A nanobody against a VRR-NUC domain-containing protein

The target is a VRR-NUC domain-containing protein from Alphaproteobacteria, possibly a single domain of it.

Target sequence: MSFRVLDALPALVHRFGETVNKVPDDRNGRLGLENKKVMGFKTGGGKAIGLDVYPANLDCVRLWIEPPAPPPMAGIILLEPKKCADLRRRELSALADAKGIYIEAKSRTAFEALLEWYS

Its site has a greasy side, formed by helical L6, L9, P10 and V13 with nearby M39, V53, P55 and L58, and a more polar stretch of loop running from E18 to K36. The binder is a nanobody, numbered sequentially along its chain rather than by an antibody scheme.

Starting nanobody: QVQLQESGGGLVQAGGSLRLSCAASGRIKSDEAMGWFRQAPGKEREFVAAVGWSGGRTYNADSVKGRFTISRDNAKNTVSLQMNSLKPEDTAVYYCAAGFLIAGGLFLPIYWGQGTQVTVSS

Here is the predicted structure of the unmutated complex.
Amino acid sequence: MSFRVLDALPALVHRFGETVNKVPDDRNGRLGLENKKVMGFKTGGGKAIGLDVYPANLDCVRLWIEPPAPPPMAGIILLEPKKCADLRRRELSALADAKGIYIEAKSRTAFEALLEWYS
Amino acid sequence: QVQLQESGGGLVQAGGSLRLSCAASGRIKSDEAMGWFRQAPGKEREFVAAVGWSGGRTYNADSVKGRFTISRDNAKNTVSLQMNSLKPEDTAVYYCAAGFLIAGGLFLPIYWGQGTQVTVSS
Repeated sequence: MSFRVLDALPALVHRFGETVNKVPDDRNGRLGLENKKVMGFKTGGGKAIGLDVYPANLDCVRLWIEPPAPPPMAGIILLEPKKCADLRRRELSALADAKGIYIEAKSRTAFEALLEWYS
Repeated sequence: QVQLQESGGGLVQAGGSLRLSCAASGRIKSDEAMGWFRQAPGKEREFVAAVGWSGGRTYNADSVKGRFTISRDNAKNTVSLQMNSLKPEDTAVYYCAAGFLIAGGLFLPIYWGQGTQVTVSS
């Protein structure tokens, strides 16, 4: 079974609450995350985490987290650093400009282990 | 915690109209969108329509474009689906959902209602 964004997202919301990078109301009717490719969260310890919701990546689970990289973990793949302008929001700036560790979680078990370690 | 309660389902003749409503109780975050999915017997649940927080931008599945109109009332925390020109193929359980609209018009649901049956007779 593939592990996809829709499988991971409820766990992030449950663990970390509201996204931190939504856009407030503006004059053009732009709201929330409708122009965003990242859903950003903060852990209880104040660390940033970004879920990659770029359309081409919805069939897998890719994340940005703050350094340092996690120890070797089954089902966690370190990927080449990746930039995304959406990470430049104040709340996510520790991940911006390729400073974030970009990773893929291949399964729910791997994802939950990563979140337990990172929080 | 968000609870979603659908209403307005029922039996309608082909070519007829029906309006579904969904009331949200509890906290709706300002970054959440609302929408509708449906599930016909023996099929996977499929996207029908979504509307963002502002209520201005809407998204419809191709199979319902021109026939269904989604709208929301933020003062009442409700979303409605006006369904016109109904076909037997529209017969399904319709689920209200709350979640996120992201880039590309994609709706990512995280809260679900219990569903309301719509049956379109020929």

At the outset, CDR3 covers the greasy side while CDR1 and CDR2 meet the loop. All structures and effects on binding here are computational predictions, not measurements. Each variant is compared with its parent, the best design so far.

We begin with K29→F/D31→N in CDR1. Binder K29 lies against target E18, while D31 hydrogen-bonds to target T19 and touches K22. Under these changes, predicted affinity goes down. The phenylalanine covers target G17 and E18, and the asparagine bonds to the backbone of target N21, but binder A103 loses its backbone bond to target K36. Neither change can be blamed individually, and both are set aside.

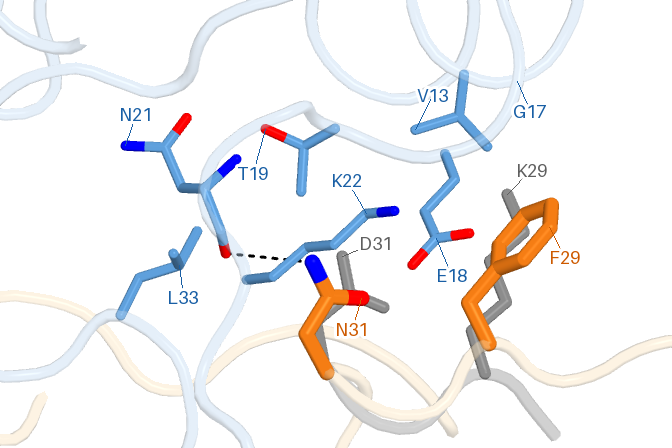
K29→F/D31→N near target G17, E18, T19, N21 and K22, with old side chains gray, new ones orange and target residues blue. Dashes in these pictures mark polar contacts in a single prediction; the text follows the consensus of the predictions, so the two can differ.

I110→E replaces a CDR3 side chain resting on target L9 and P10. This variant is predicted to be a much weaker binder than the parent. It finds no reliable pose, probably because a carboxylate is costly to bury against a hydrophobic helix face.

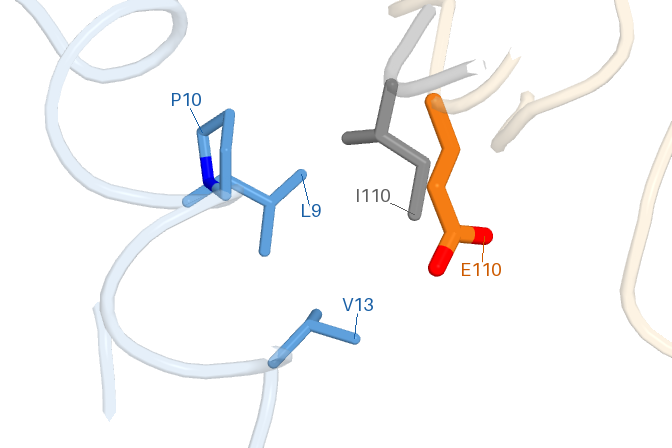
I110→E with target L9, P10 and V13.

S30→R alters a serine that hydrogen-bonds to target K22. The modelled grip loosens. The arginine forms a salt bridge with target D25, but the serine's bond is gone, as is the backbone bond from binder A103 to target K36. The new charge pair apparently does not repay those losses.

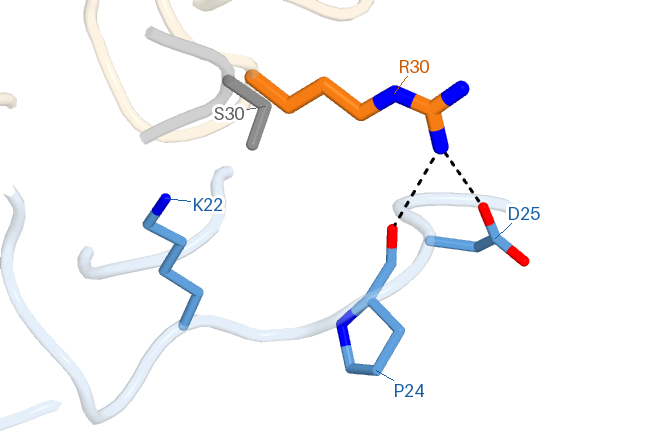
S30→R with target K22, P24 and D25.

In CDR2, G52→D adds a side chain where the glycine only grazes target E34. Introduce it and you get a steep decline in predicted binding. The aspartate finds no lasting partner, the pose shifts, and binder D31 leaves target T19 and K22. An acid is likely unwelcome so near a target glutamate.

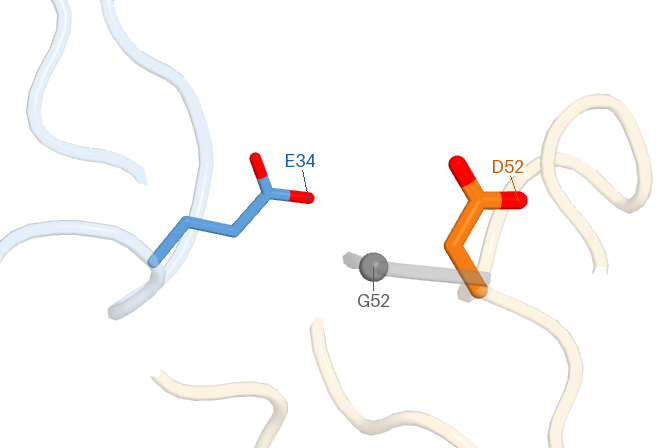
G52→D with target E34.

D31→E lengthens the binder acid that contacts target T19 and K22. Computed affinity goes down. The glutamate touches target V23 instead and brings its charge close to E18, so repulsion and the lost hydrogen bond are both plausible causes.

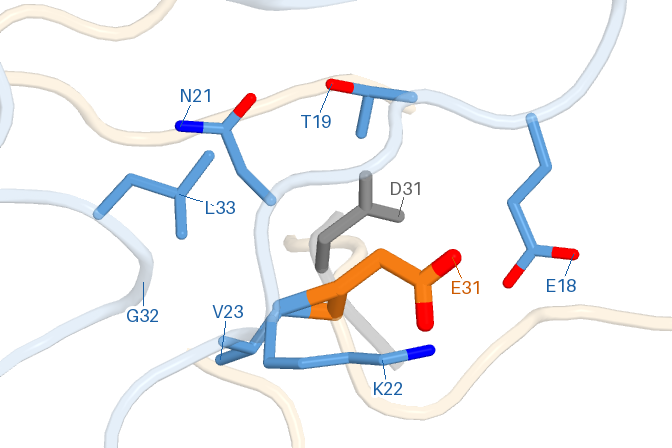
D31→E with target E18, T19, K22 and V23.

Next is R27→G/L106→D/L108→I/I110→L. Binder R27 brushes target E18; L106 sits on target P55 and L58, L108 on L6, L9 and V53, and I110 on L9 and P10. The variant is expected to bind far more weakly than the parent, and no convincing pose emerges. I suspect the aspartate, which puts charge on a greasy patch, but the four changes cannot be separated.

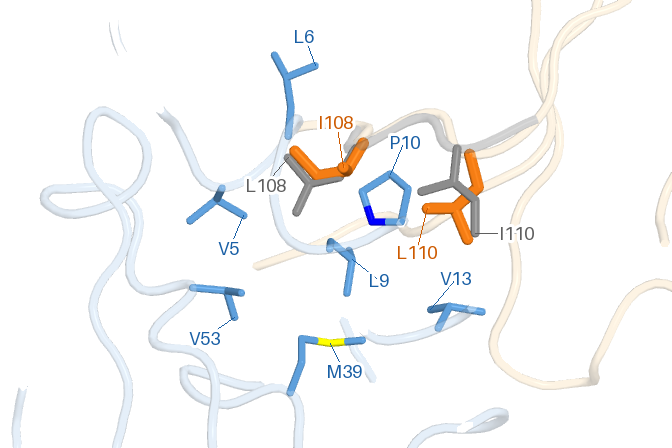
L108→I and I110→L with target L6, L9, P10 and V53.

K29→F/W53→H/L106→I/I110→V changes the binder residues lying on target E18, on L31, on P55 and L58, and on L9 and P10, respectively. The predicted grip tightens, and this becomes the parent. H53 and I106 keep their predecessors' partners, F29 adds target G17, and V110 adds target V13. The greasy side stays matched with hydrophobic residues, which may help, though no single change can take the credit.

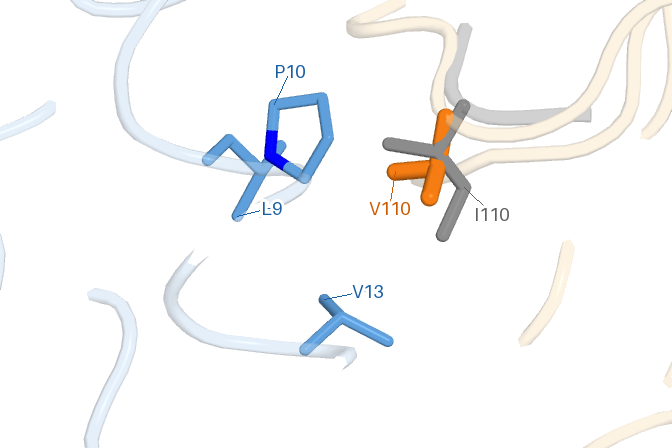
I110→V with target L9, P10 and V13.

In L101→Y/P109→L, the binder's leucine lies against target E34 and shares a backbone hydrogen bond with it, while the proline rests on target L6. What you get is a sharp decline in modelled binding. The tyrosine keeps those contacts and adds target L31, but L109 scarcely reaches L6, and binder I102 loses target M39. Losing the proline's rigidity may unsettle CDR3, though the tyrosine could also contribute.

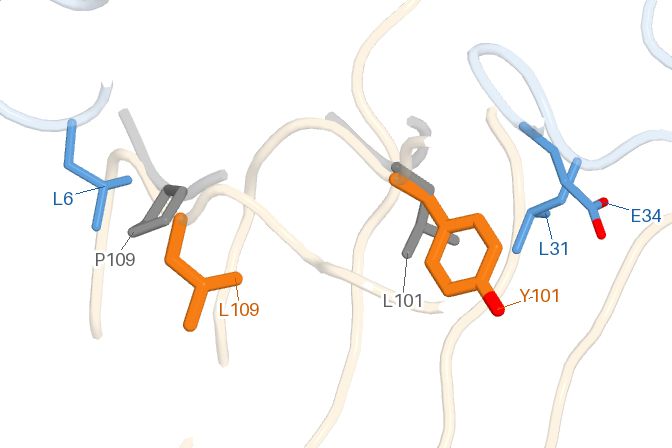
L101→Y/P109→L with target L6, L31 and E34.

F100→V/Y111→R replaces two binder aromatics, the first packed against target V13 and M39, the second just skimming V13. Under this pair, predicted affinity falls steeply. The valine reaches only M39, the arginine holds nothing steadily, and CDR1 loses contacts with target G17, E18 and T19. Valine may be too small to fill the ring's space, but it is not tested alone.

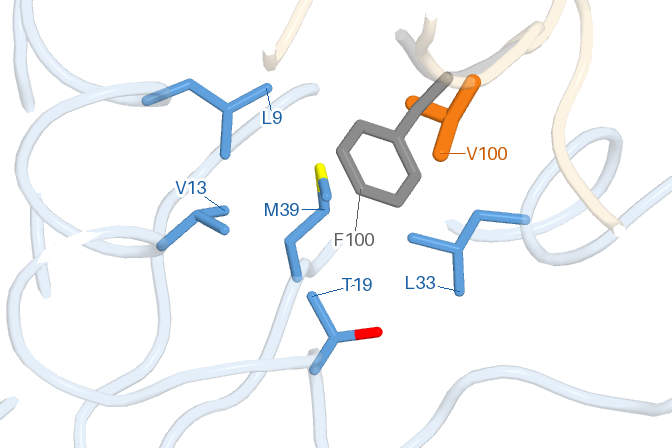
F100→V with target V13, T19, L33 and M39.

G52→S/F100→Y revisits the binder glycine near target E34 and the phenylalanine on target V13 and M39. The variant is a stronger predicted binder and takes over as parent. The tyrosine lies on target L33 and M39. Although S52 itself makes only glancing contact, CDR2 now engages target D25, with H53 and S54 packing there and R57 forming a salt bridge. A small neutral side chain plausibly suits this acidic neighbourhood better than aspartate did, though the gain belongs to the pair.

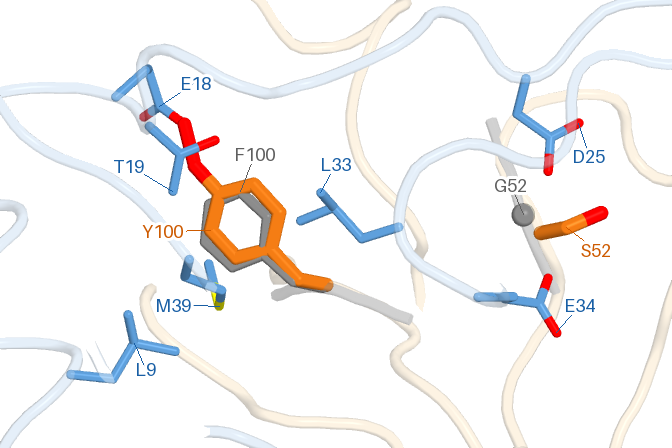
G52→S/F100→Y with target D25, L33, E34 and M39.

I102→L rearranges a binder side chain that touches target V53 and L58. The computed grip loosens. Leucine keeps V53 but loses L58, and binder H53 comes off target D25. Since the two isomers are similarly greasy, shape probably makes the difference.

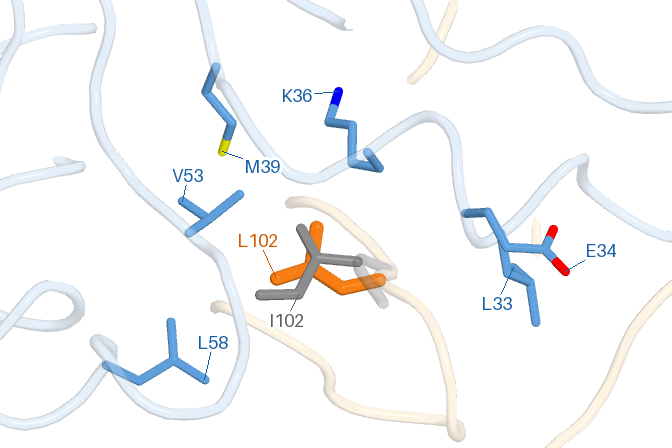
I102→L with target M39, V53 and L58.

Y100→E/A103→Y/F107→Y/Y111→I is confined to CDR3. Binder Y100 sits on target L33 and M39, and A103 on P55, while F107 and Y111 merely brush target L6 and V13. Introduce the set and predicted binding declines heavily. E100 forms a salt bridge with target K22, and Y103 spreads over target N35, K37, Y54 and P55, but the pose shifts and neither Y107 nor I111 holds a contact. Charge against L33 and M39, or bulk at 103, could outweigh the new interactions.

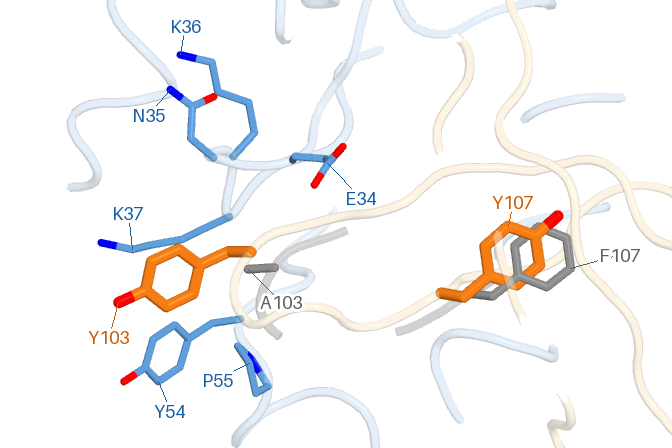
A103→Y and F107→Y with target N35, K36, K37, Y54 and P55.

L101→I/I106→L swaps isomers at binder positions touching target E34, and P55 and L58, respectively. Predicted affinity holds about steady, so the parent stays. I101 moves onto target L33, and L106 barely reaches L58. Binder D31 and S52 gain polar bonds while R57 loses its bridge to target D25, and these exchanges may roughly cancel.

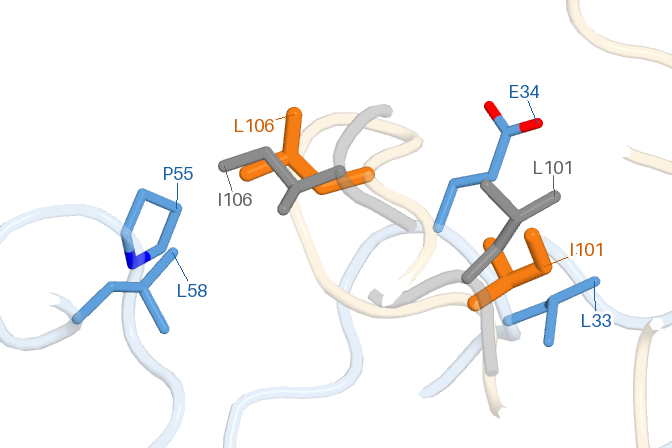
L101→I/I106→L with target L33, E34, P55 and L58.

D31→N now comes alone, in a parent whose aspartate simply rests on target K22. This variant is predicted to bind more strongly and is carried forward. The asparagine keeps K22, adds target P24 and hydrogen-bonds to the backbone of V23, while binder S52 gains a bond to target D25. An amide can donate a hydrogen bond and carries no charge to repel nearby acids, which may explain the gain. The same change lost ground alongside K29→F in the starting design, so context seems to matter.

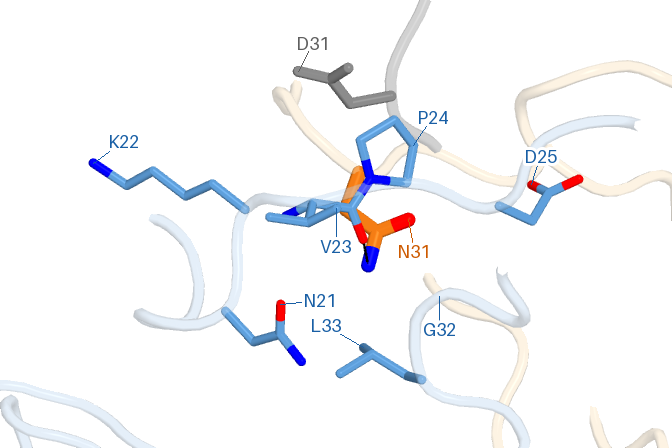
D31→N with target K22, V23, P24 and D25.

R57→H replaces a CDR2 arginine that lies across target L31 and E34 and forms a salt bridge with the latter. The modelled grip loosens greatly. Histidine makes no stable contact, and binder S30 and N31 lose contacts with target K22, V23 and P24. Shorter and mostly neutral, it probably cannot supply the reach and charge that anchor this side.

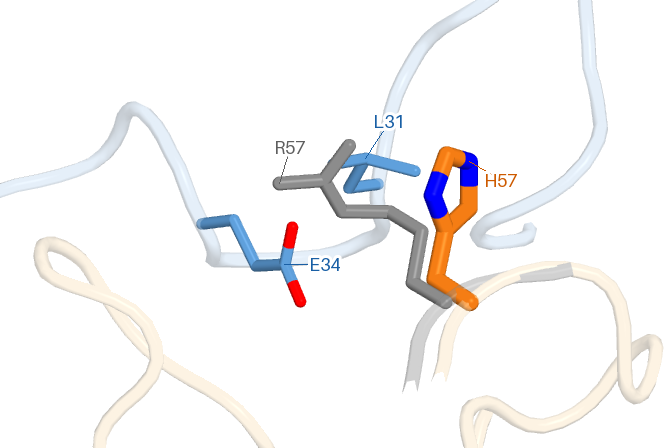
R57→H with target L31 and E34.

The best design is therefore the parent that gained N31. It carries K29→F/D31→N/G52→S/W53→H/F100→Y/L106→I/I110→V, has a confidently modelled interface, and is predicted to bind far better than the start.

Final nanobody: QVQLQESGGGLVQAGGSLRLSCAASGRIFSNEAMGWFRQAPGKEREFVAAVSHSGGRTYNADSVKGRFTISRDNAKNTVSLQMNSLKPEDTAVYYCAAGYLIAGGIFLPVYWGQGTQVTVSS

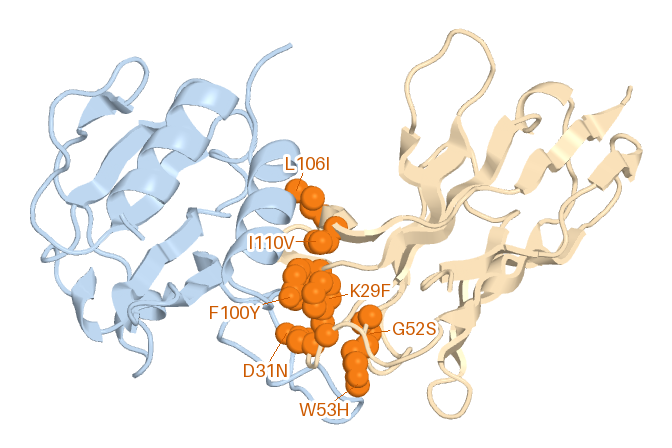
The final complex, with the target pale blue, the binder pale orange and side chains that differ from the start as orange spheres.

On the target's greasy side, the predictions favor a closely fitted hydrophobic CDR3. Binder L108, P109 and V110 cover the helix from V5 to V13, while I102, A103 and I106 cover target V53, P55 and L58, with isoleucine preferred to leucine at 102. An aromatic appears to suit position 100, where tyrosine lies on target L33 and M39 and bonds to the backbone of T19.

Along the target's loop, they favor compact, neutral hydrogen-bonding residues, with binder S30 and N31 beside target K22 to P24 and binder S52, H53 and S54 around target D25. Target E34 calls for a long positive partner, R57, supported by binder Y59. The predictions argue against acids at binder positions 31, 52 and 110, and less directly at 100 and 106. They also caution against shortening R57, or giving up a fitted contact just to gain a salt bridge.